# A nanobody against a Clostridiales protein-tyrosine-phosphatase

The target is a protein-tyrosine-phosphatase from a Clostridiales bacterium.

Target sequence: MVKVMFVCHGNICRSPMAEYIFSHLVAQKGVQDRILISSSAVSREEIGNDVYPPAKRELKEHGVPCPPRAARRITPREIEEYDYILCMDASNLRYLAAISPLATGKAALFGEYGLQGKEIEDPWYSGRFSRVFDEILLCCQNFLIVLEQKGVFN

Starting nanobody, numbered sequentially rather than by an antibody scheme: QVKLEESGGGLVQAGGSLRLSCAASERTFRIDAMAWFRQAPGAEREFVAVIRWSDGSTYYADSVKGRFTISRDNAKVTVYLQMNNLKREDTAVYFCAVIRKKRISGGSEPERYWGQGTQVTVSS

Predicted complex (target, then binder):
Amino acid sequence: MVKVMFVCHGNICRSPMAEYIFSHLVAQKGVQDRILISSSAVSREEIGNDVYPPAKRELKEHGVPCPPRAARRITPREIEEYDYILCMDASNLRYLAAISPLATGKAALFGEYGLQGKEIEDPWYSGRFSRVFDEILLCCQNFLIVLEQKGVFN
Amino acid sequence: QVKLEESGGGLVQAGGSLRLSCAASERTFRIDAMAWFRQAPGAEREFVAVIRWSDGSTYYADSVKGRFTISRDNAKVTVYLQMNNLKREDTAVYFCAVIRKKRISGGSEPERYWGQGTQVTVSS
């Protein structure tokens, strides 16, 4: 079973959007039992909080299920155990390396999967939730293709 | 309460540069981020750049990335926007903002405090 962790600063906007969008695509493919999909933060700032309401609204507008959950911080054990650790920006990568040296060389920018390595902005500050949704969806679609080509679901 | 003083706007030729600055008047006002937004004639105010106060992380709109740089002086509670290779499309009123986390039931919300704006005009 392959394990995928989406990571952002607070685990209330970008990483839960990625988790739920990717989970939705995986379920549409009927392979949800072959993959574990999770999300977490590098900081403690939002621990316990649900998905930020504008992000939740954006998921709903696109028909993506968004069940209630609490923001949480990634652990060193999860950095070791997960097969893919996918970050939104360079700050996330720096925080991860400080949490565990095993993150170096394992964690990658999610934008590598369709945005040519471009960072995905924090919409909590920018207000651009629709744009962030579109970028995450593109990356999810391309990442799913990569996993299929690697035989992850076989 | 917090008053923001933008400066550095003006008329500049395409390809030129300007440096905007914005100082917050209240040193004890808790700040979570400072940002620049802009509003062209007939358009809605749009995001340009933000710097998070706790760790200095920056984010940019795609239209300005690589040309604009946001920076700060924590001691002066001042944010700067270095604008290089200016284009006609950059013509707008530029607004400085202070962003605070406002605690609400079950989370937090950005509360934005705006300056009065400074005009940037890029001639062809």
């Amino acid at each position: 079973m392959v394990k995928v962790m989406f990571v952002c600063h607070g685990n209330i906007c970008r990483s839960p959007m990625a988790e739920y969008i990717f989970s939705h695509l995986v379920a549409q493919k009927g392979v949800q039992d072959r993959i574990l999909i999770s999300s977490s933060a590098v900081s403690r700032e939002e621990i316990g909080n649900d998905v930020y309401p504008p992000a939740k609204r954006e998921l709903k507008e696109h028909g993506v299920p968004c069940p209630p959950r609490a923001a949480r911080r990634i652990t060193p054990r999860e950095i070791e155990e997960y097969d893919y650790i996918l970050c939104m920006d360079a700050s996330n990568l720096r925080y991860l390396a400080a949490i565990s040296p095993l993150a170096t060389g394992k964690a990658a920018l999610f934008g590598e999967y369709g945005l040519q390595g471009k960072e995905i902005e924090d919409p909590w500050y920018s207000g651009r939730f629709s744009r962030v949704f579109d970028e995450i969806l593109l990356c999810c679609q391309n990442f799913l293709i990569v996993l299929e080509q690697k035989g992850v679901f076989n | 309460q917090v008053k923001l003083e933008e400066s550095g706007g003006g008329l500049v030729q395409a390809g030129g540069s300007l440096r905007l600055s914005c100082a917050a008047s209240e040193r004890t006002f808790r700040i979570d981020a400072m940002a620049w937004f802009r509003q062209a004639p007939g358009a809605e105010r749009e995001f340009v750049a933000v710097i998070r106060w706790s760790d200095g992380s920056t984010y940019y709109a795609d239209s300005v990335k690589g040309r604009f740089t946001i920076s700060r002086d924590n001691a002066k509670v001042t944010v700067y926007l270095q604008m290089n290779n200016l284009k006609r499309e950059d013509t707008a009123v530029y607004f400085c903002a202070v962003i605070r986390k406002k605690r609400i039931s079950g989370g937090s919300e950005p509360e934005r405090y705006w300056g009065q704006g400074t005009q940037v005009t890029v001639s062809s």

All structures and changes in binding described here are computational predictions, not measurements.

## CDR2 and the surface around the target's S91

With S57→T in CDR2, the predicted association of the nanobody with the target improves. The original serine hydrogen-bonds to the target's S91. Threonine instead rests against that residue, and the binder's R52 takes up a hydrogen bond to it. The binder's Y59 also gains contact with the target's E121, while its E109 loses a hydrogen bond to the target's Y52. Threonine's extra methyl group may add packing without costing S91 a polar partner. This mutant becomes the current lead.

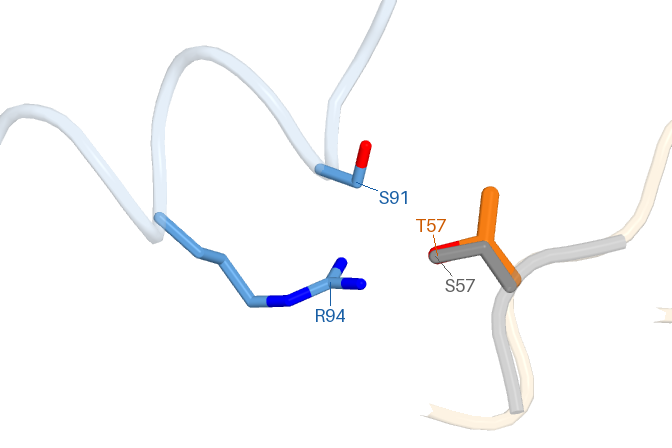
S57→T beside the target's S91 and R94, with the old side chain gray, the new one orange and target residues blue. These views use one predicted model apiece and draw its polar contacts as dashes; the description keeps to bonds found in a majority of the models.

Incorporating R52→K and Y59→R in CDR2, with G106→H and R112→S in CDR3, is expected to reduce affinity sharply. No reliable complex emerges, so only the old contacts can be read. In the current lead, R52 hydrogen-bonds to the target's H9 and S91, Y59 to its D89, and R112 to the backbone of its Y125, while G106 is peripheral. Disturbing several polar contacts at once is a plausible cause, and the mutant is discarded.

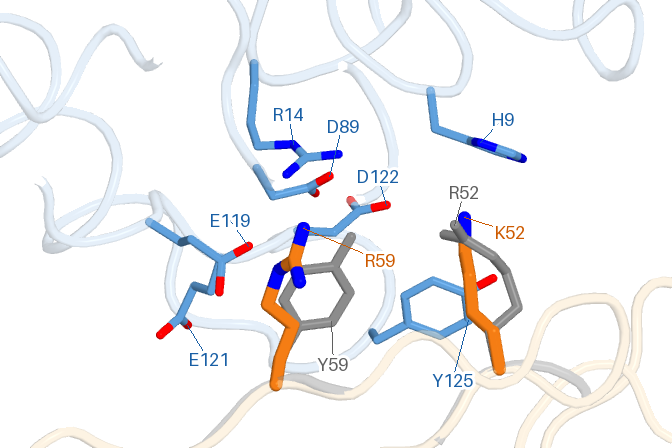
Y59→R and R52→K, overlaid on the earlier design's pose, near the target's H9, D89, E121 and Y125.

The mutant carrying Y59→S and S108→N is predicted to bind more strongly than the current lead. Serine gives up the tyrosine's contacts with the target's D89 and D122 and only grazes E121. In CDR3, asparagine keeps the hydrogen bond to the target's E46, and its larger side chain also lies against that glutamate. In the binder's framework, D62 settles against the target's K118 and K65 pairs with its E119, although CDR2 loses some packing on Y125 and S91 of the target. The tyrosine appears dispensable, but the gain cannot be assigned to either substitution. Both are carried forward.

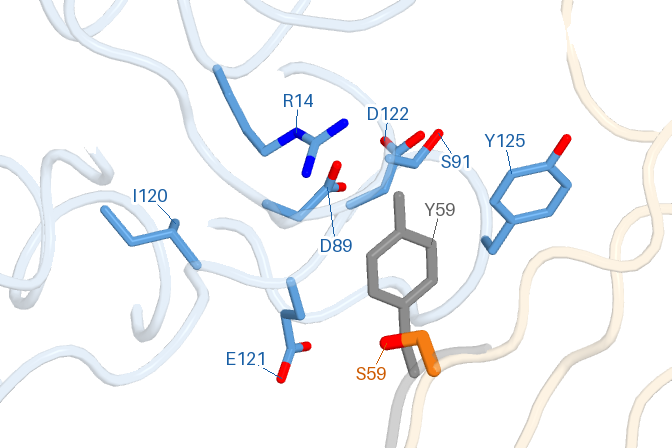
Y59→S near the target's D89, E121 and D122.

## The target's aromatic residues Y52, W124 and Y125

Applied to the current lead, V50→I in CDR2 and E109→I in CDR3 strongly disfavor predicted binding. I50 sits against the target's Y125 as valine did, whereas I109 only brushes the target's Y52, on which the glutamate rested. The binder's I99 shifts from the target's W124 to Y125, and the framework salt bridge to the target's E119 disappears. A larger residue at position 50 may nudge the interface out of register, though the pair does not isolate that effect. Neither substitution is retained here.

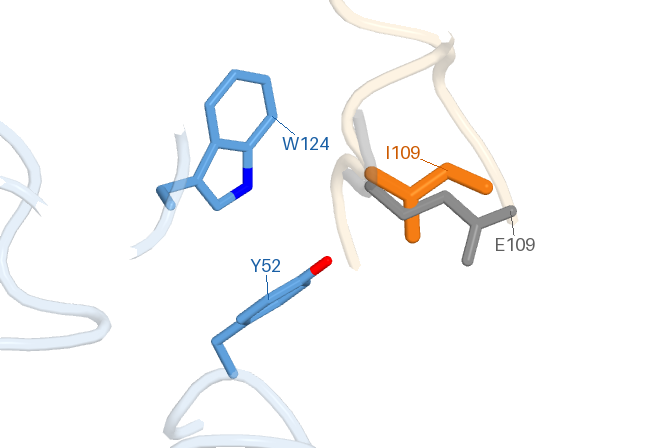
E109→I beside the target's Y52 and W124.

With R100→S, G107→R, N108→F and P110→R, all in CDR3, the modelled association deteriorates. Positions 100 and 107 have little contact before or after. Phenylalanine cannot reproduce the hydrogen bond from N108 to the target's E46. R110 bonds to the backbone of the target's W124 but gives up the proline's contact with Y52. The binder's E109 also leaves that tyrosine, and its R112 loses the bond to the target's Y125 backbone. These losses seem to outweigh the new contacts, and the current lead stands.

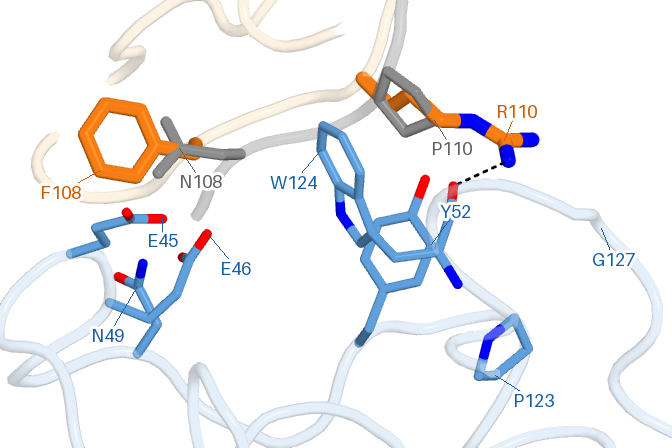
N108→F and P110→R near the target's E46, Y52 and W124.

## CDR2 at the target's Y95, and the neighboring loops

Incorporating R52→Q, D55→E, G107→A and P110→L is predicted to reduce affinity severely. The mutant has no dependable bound arrangement and is dropped. In the current lead, R52 spans the target's H9 and S91, D55 hydrogen-bonds to its Y95, P110 lies against its Y52 and W124, and G107 hardly participates. Glutamine shortens and neutralizes one polar side chain, glutamate lengthens another, and leucine removes proline's constraint on the loop. Any of these could contribute.

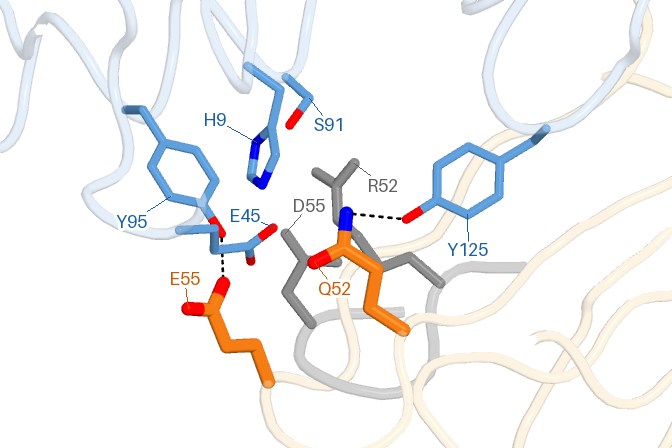
R52→Q and D55→E near the target's H9, S91 and Y95.

When D55→L is assessed alone, the mutant is computed to bind far less strongly than the current lead. Leucine resembles aspartate in shape but cannot accept a hydrogen bond, and it makes only glancing contact with the target's Y95. The binder's R52 also loses its bond to the target's S91. Small gains at the target's Y125 and Y52 do not compensate. The carboxylate probably both engages Y95 and helps position the neighboring arginine, and D55 stays.

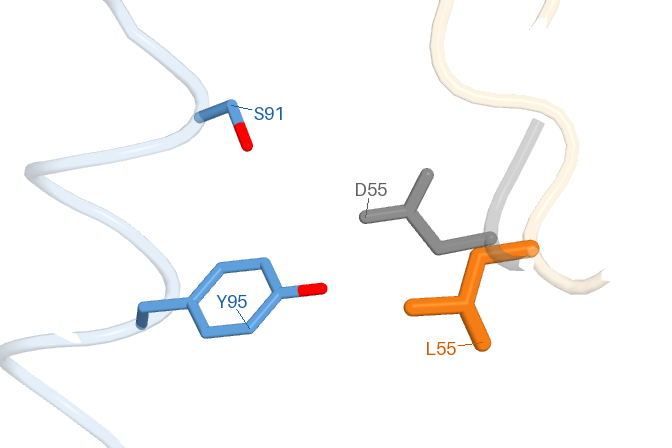
D55→L beside the target's S91 and Y95.

Applied to the current lead, R30→S in CDR1 with R103→S, G107→K and E109→I in CDR3 favors binding in the prediction. Neither the arginines nor the serines replacing them have a lasting contact with the target. K107 reaches the target's P53, which glycine could not, and I109 lies against the target's Y52. In CDR1, D32 now contacts the target's W124 and hydrogen-bonds to its Y125, while the binder's I99 leaves W124.

Lysine's aliphatic stem and isoleucine both suit a surface of proline and tyrosine rings, although no substitution can be credited alone. Since E109→I also appeared in the weaker mutant with V50→I, suspicion there shifts toward position 50, or toward a dependence on neighboring residues. All four substitutions enter the current lead.

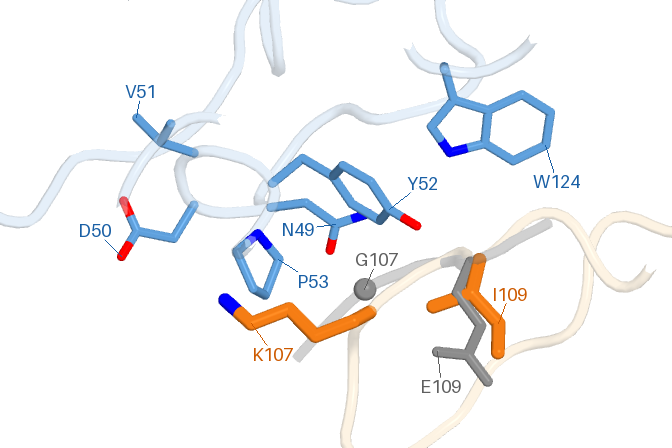
E109→I and G107→K beside the target's Y52, P53 and W124.

With V50→F, D55→Y, I99→Y and N108→H, the predicted association deteriorates greatly. No trustworthy complex is obtained, and the mutant is set aside. In the current lead, V50 and I99 both press on the target's Y125, D55 bonds to its Y95, and N108 bonds to its E46 and, through a backbone hydrogen bond, to W124. Each substitution introduces a larger ring at an existing contact, so crowding is a reasonable inference, compounded by the loss of D55.

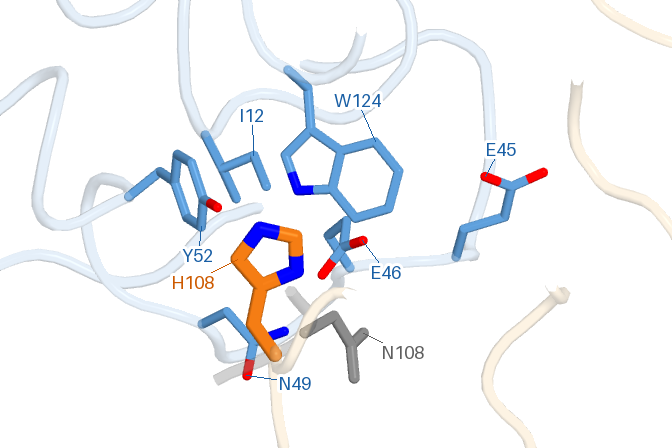
N108→H near the target's E45, E46 and W124.

## CDR3 along the target's W124–Y125 segment

Incorporating S54→L, D55→S and S59→D in CDR2, with R112→M in CDR3, is expected to cut affinity substantially. The binding mode is uncertain, and the mutant is not kept. S54 and S59 only skim the target's E45 and E121, respectively, but aspartate at 59 would bring like charges together. Serine at 55 may be too short to reach the target's Y95, and methionine lacks the donors with which R112 binds the target's Y125 backbone.

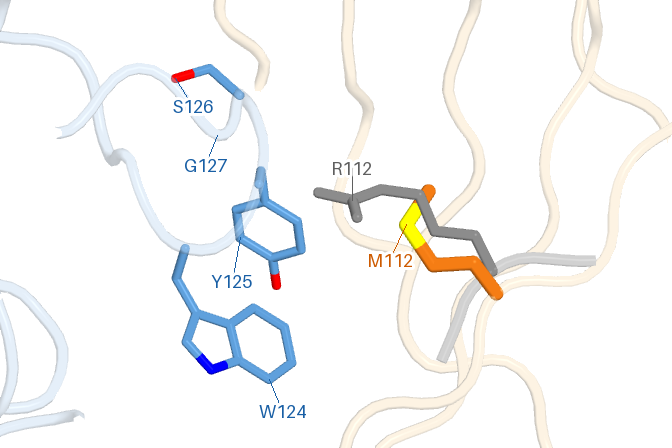
R112→M, overlaid on the earlier design's pose, near the target's W124, Y125 and S126.

The single mutant R112→E is predicted to bind much more weakly than the current lead. Arginine donates a hydrogen bond to the backbone of the target's Y125. Glutamate reverses the charge and offers only acceptors, a poor match for a backbone carbonyl. The mutant yields no credible complex, which suggests that this position matters to the interface as a whole. R112 is retained.

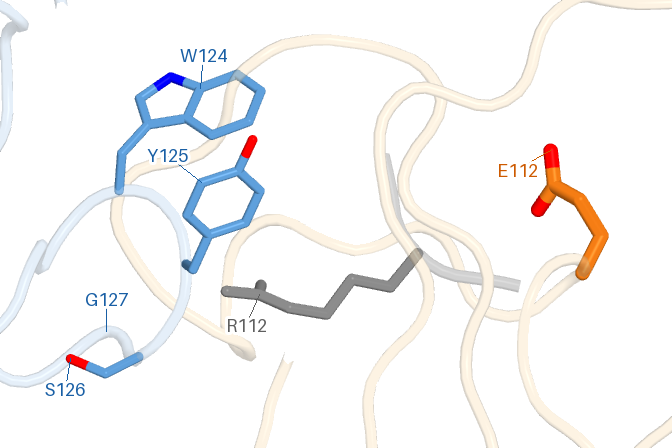
R112→E, overlaid on the earlier design's pose, beside the target's W124 to G127.

Applied to the current lead, I109→W and R112→S disfavor modelled binding. Tryptophan keeps the contact with the target's Y52 and extends to P53, but S112 has no persistent partner. The broader ring contact apparently fails to repay the lost backbone bond, although tryptophan may carry a cost of its own. The decline is milder than with R112→E, so a complex can still be modelled without the arginine. The current lead is unchanged.

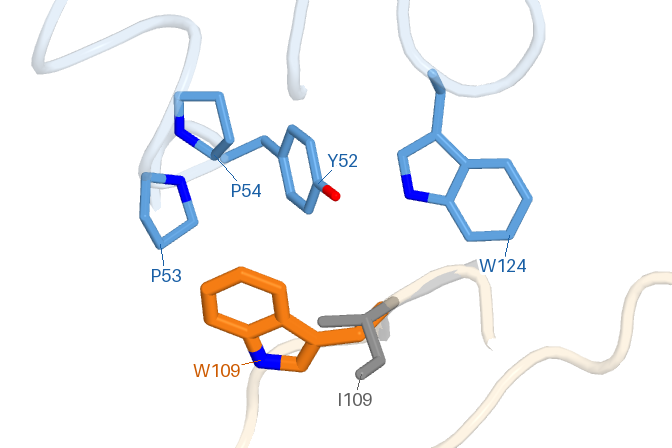
I109→W beside the target's Y52, P53 and W124.

## The target's acidic pair E45–E46 and the edges of the interface

With K101→H in CDR3, the computed association deteriorates markedly. Lysine forms salt bridges with the target's E45 and E46 while lying along its W124. Histidine is shorter and mostly uncharged at neutral pH, so it probably cannot serve both the acidic pair and the indole ring. No well-defined complex results, and K101 is kept.

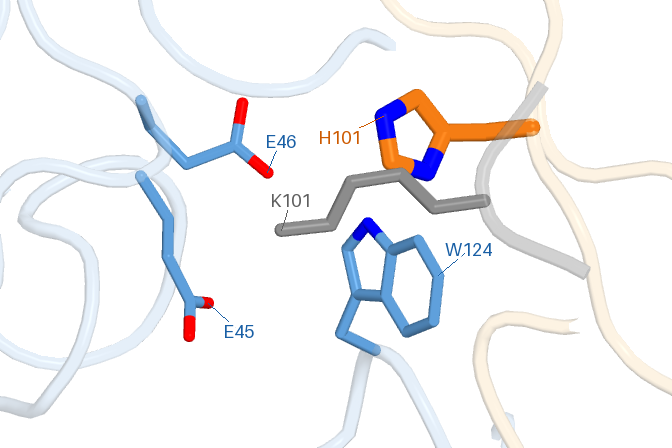
K101→H near the target's E45, E46 and W124.

Incorporating K107→I and R112→T is predicted to lower affinity steeply. This mutant also lacks a reliable placement on the target and is rejected. Both substitutions exchange a long, flexible cation for a short, β-branched residue, putting at risk the contacts with the target's P53 and Y125 backbone. The result agrees with the other replacements of R112, but leaves the contribution of position 107 unresolved.

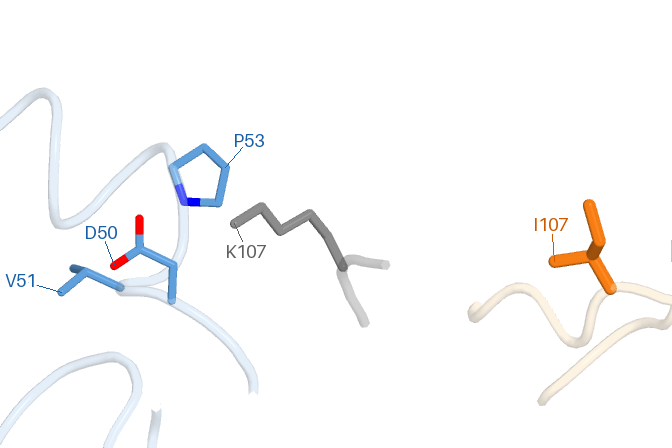
K107→I, overlaid on the earlier design's pose, near the target's D50, V51 and P53.

The mutant combining S59→V and I109→L is expected to bind far less strongly than the current lead. Valine makes fuller contact with the target's E121, though it offers that carboxylate no polar partner. Leucine only grazes the target's Y52, against which isoleucine packed. The binder's I99 moves from the target's Y125 to W124, and its D62 loses packing on the target's K118. Side-chain shape may matter at 109, but these modest shifts do not fully explain so large a decline. Neither substitution is adopted.

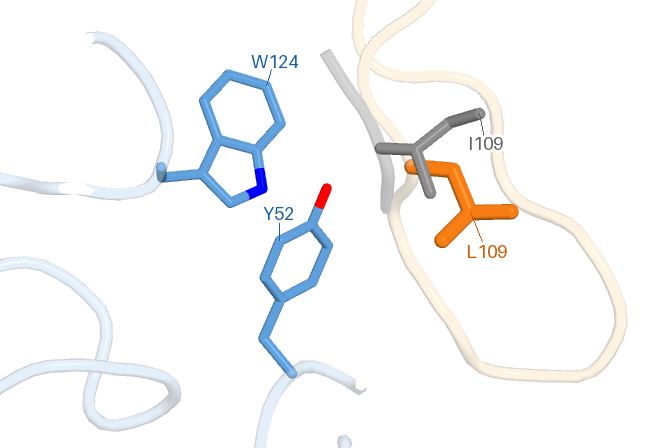
I109→L beside the target's Y52 and W124.

Applied to the current lead, V50→A, R52→K, D55→E and T57→Q, all in CDR2, heavily disfavor predicted binding. Alanine no longer reaches the target's Y125. K52 abandons the target's H9 and S91 for a salt bridge with D122 and contact with Y125. E55 keeps the bond to the target's Y95, and Q57 gains a bond to its D89 and contact with S91. The binder's D32, however, loses its hold on the target's W124 and Y125. The new polar contacts seem a poor exchange for the original arrangement, and the mutant is discarded.

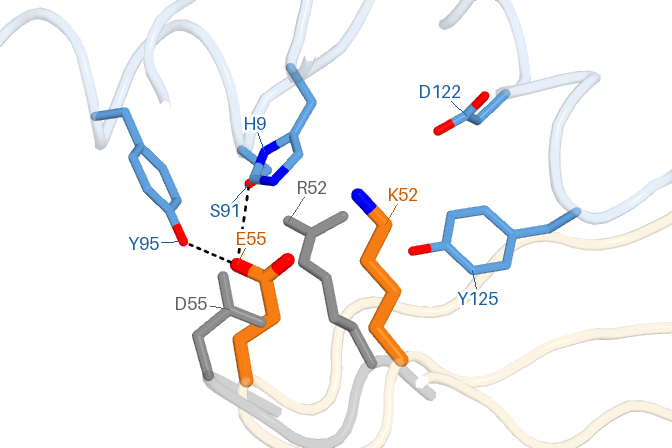
R52→K and D55→E near the target's H9, S91, Y95, D122 and Y125.

## The interface as a whole

The best design carries R30→S, S57→T, Y59→S, R103→S, G107→K, S108→N and E109→I. It is predicted to bind far better than the starting nanobody, and its interface is modelled with confidence.

Best design: QVKLEESGGGLVQAGGSLRLSCAASERTFSIDAMAWFRQAPGAEREFVAVIRWSDGTTSYADSVKGRFTISRDNAKVTVYLQMNNLKREDTAVYFCAVIRKKSISGKNIPERYWGQGTQVTVSS

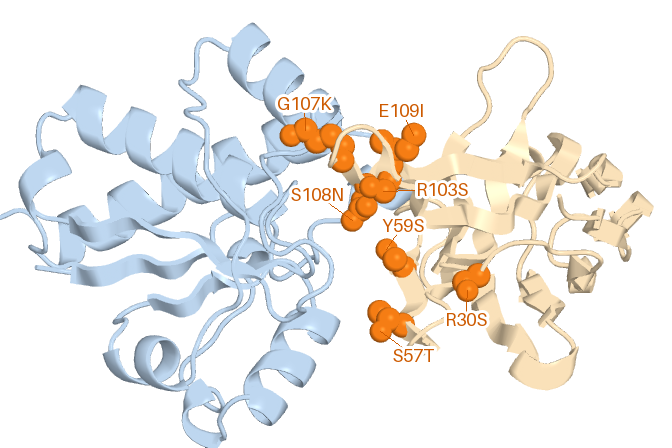
The whole final complex, with the target pale blue, the binder pale orange and side chains that differ from the start as orange spheres.

The predictions favor a binder that surrounds the target's W124 and Y125 with compact side chains, namely A33, V50, I99 and P110, supported by a hydrogen bond from D32. The clearest requirements, each tested by a single substitution, are polar: aspartate at 55 for the target's Y95, lysine at 101 for its E45 and E46, and arginine at 112 for its Y125 backbone.

Evidence from combined substitutions also favors arginine at 52 for the target's H9 and S91, asparagine at 108 for its E46, and lysine at 107 with isoleucine at 109 for its P53 and Y52. Threonine is preferred to serine at 57, and a small serine suffices at 59. In the framework, F47 and D62 remain against the target's S126 and its basic K118 and R131, though neither was varied.

The predictions argue against a hydrophobic residue at 55, histidine at 101 and an acid at 112. Less directly, they discourage resizing V50, replacing R52 or P110, and crowding the target's Y125 with aromatic rings. Extra contacts at the margins do not appear to make up for disturbing these central ones.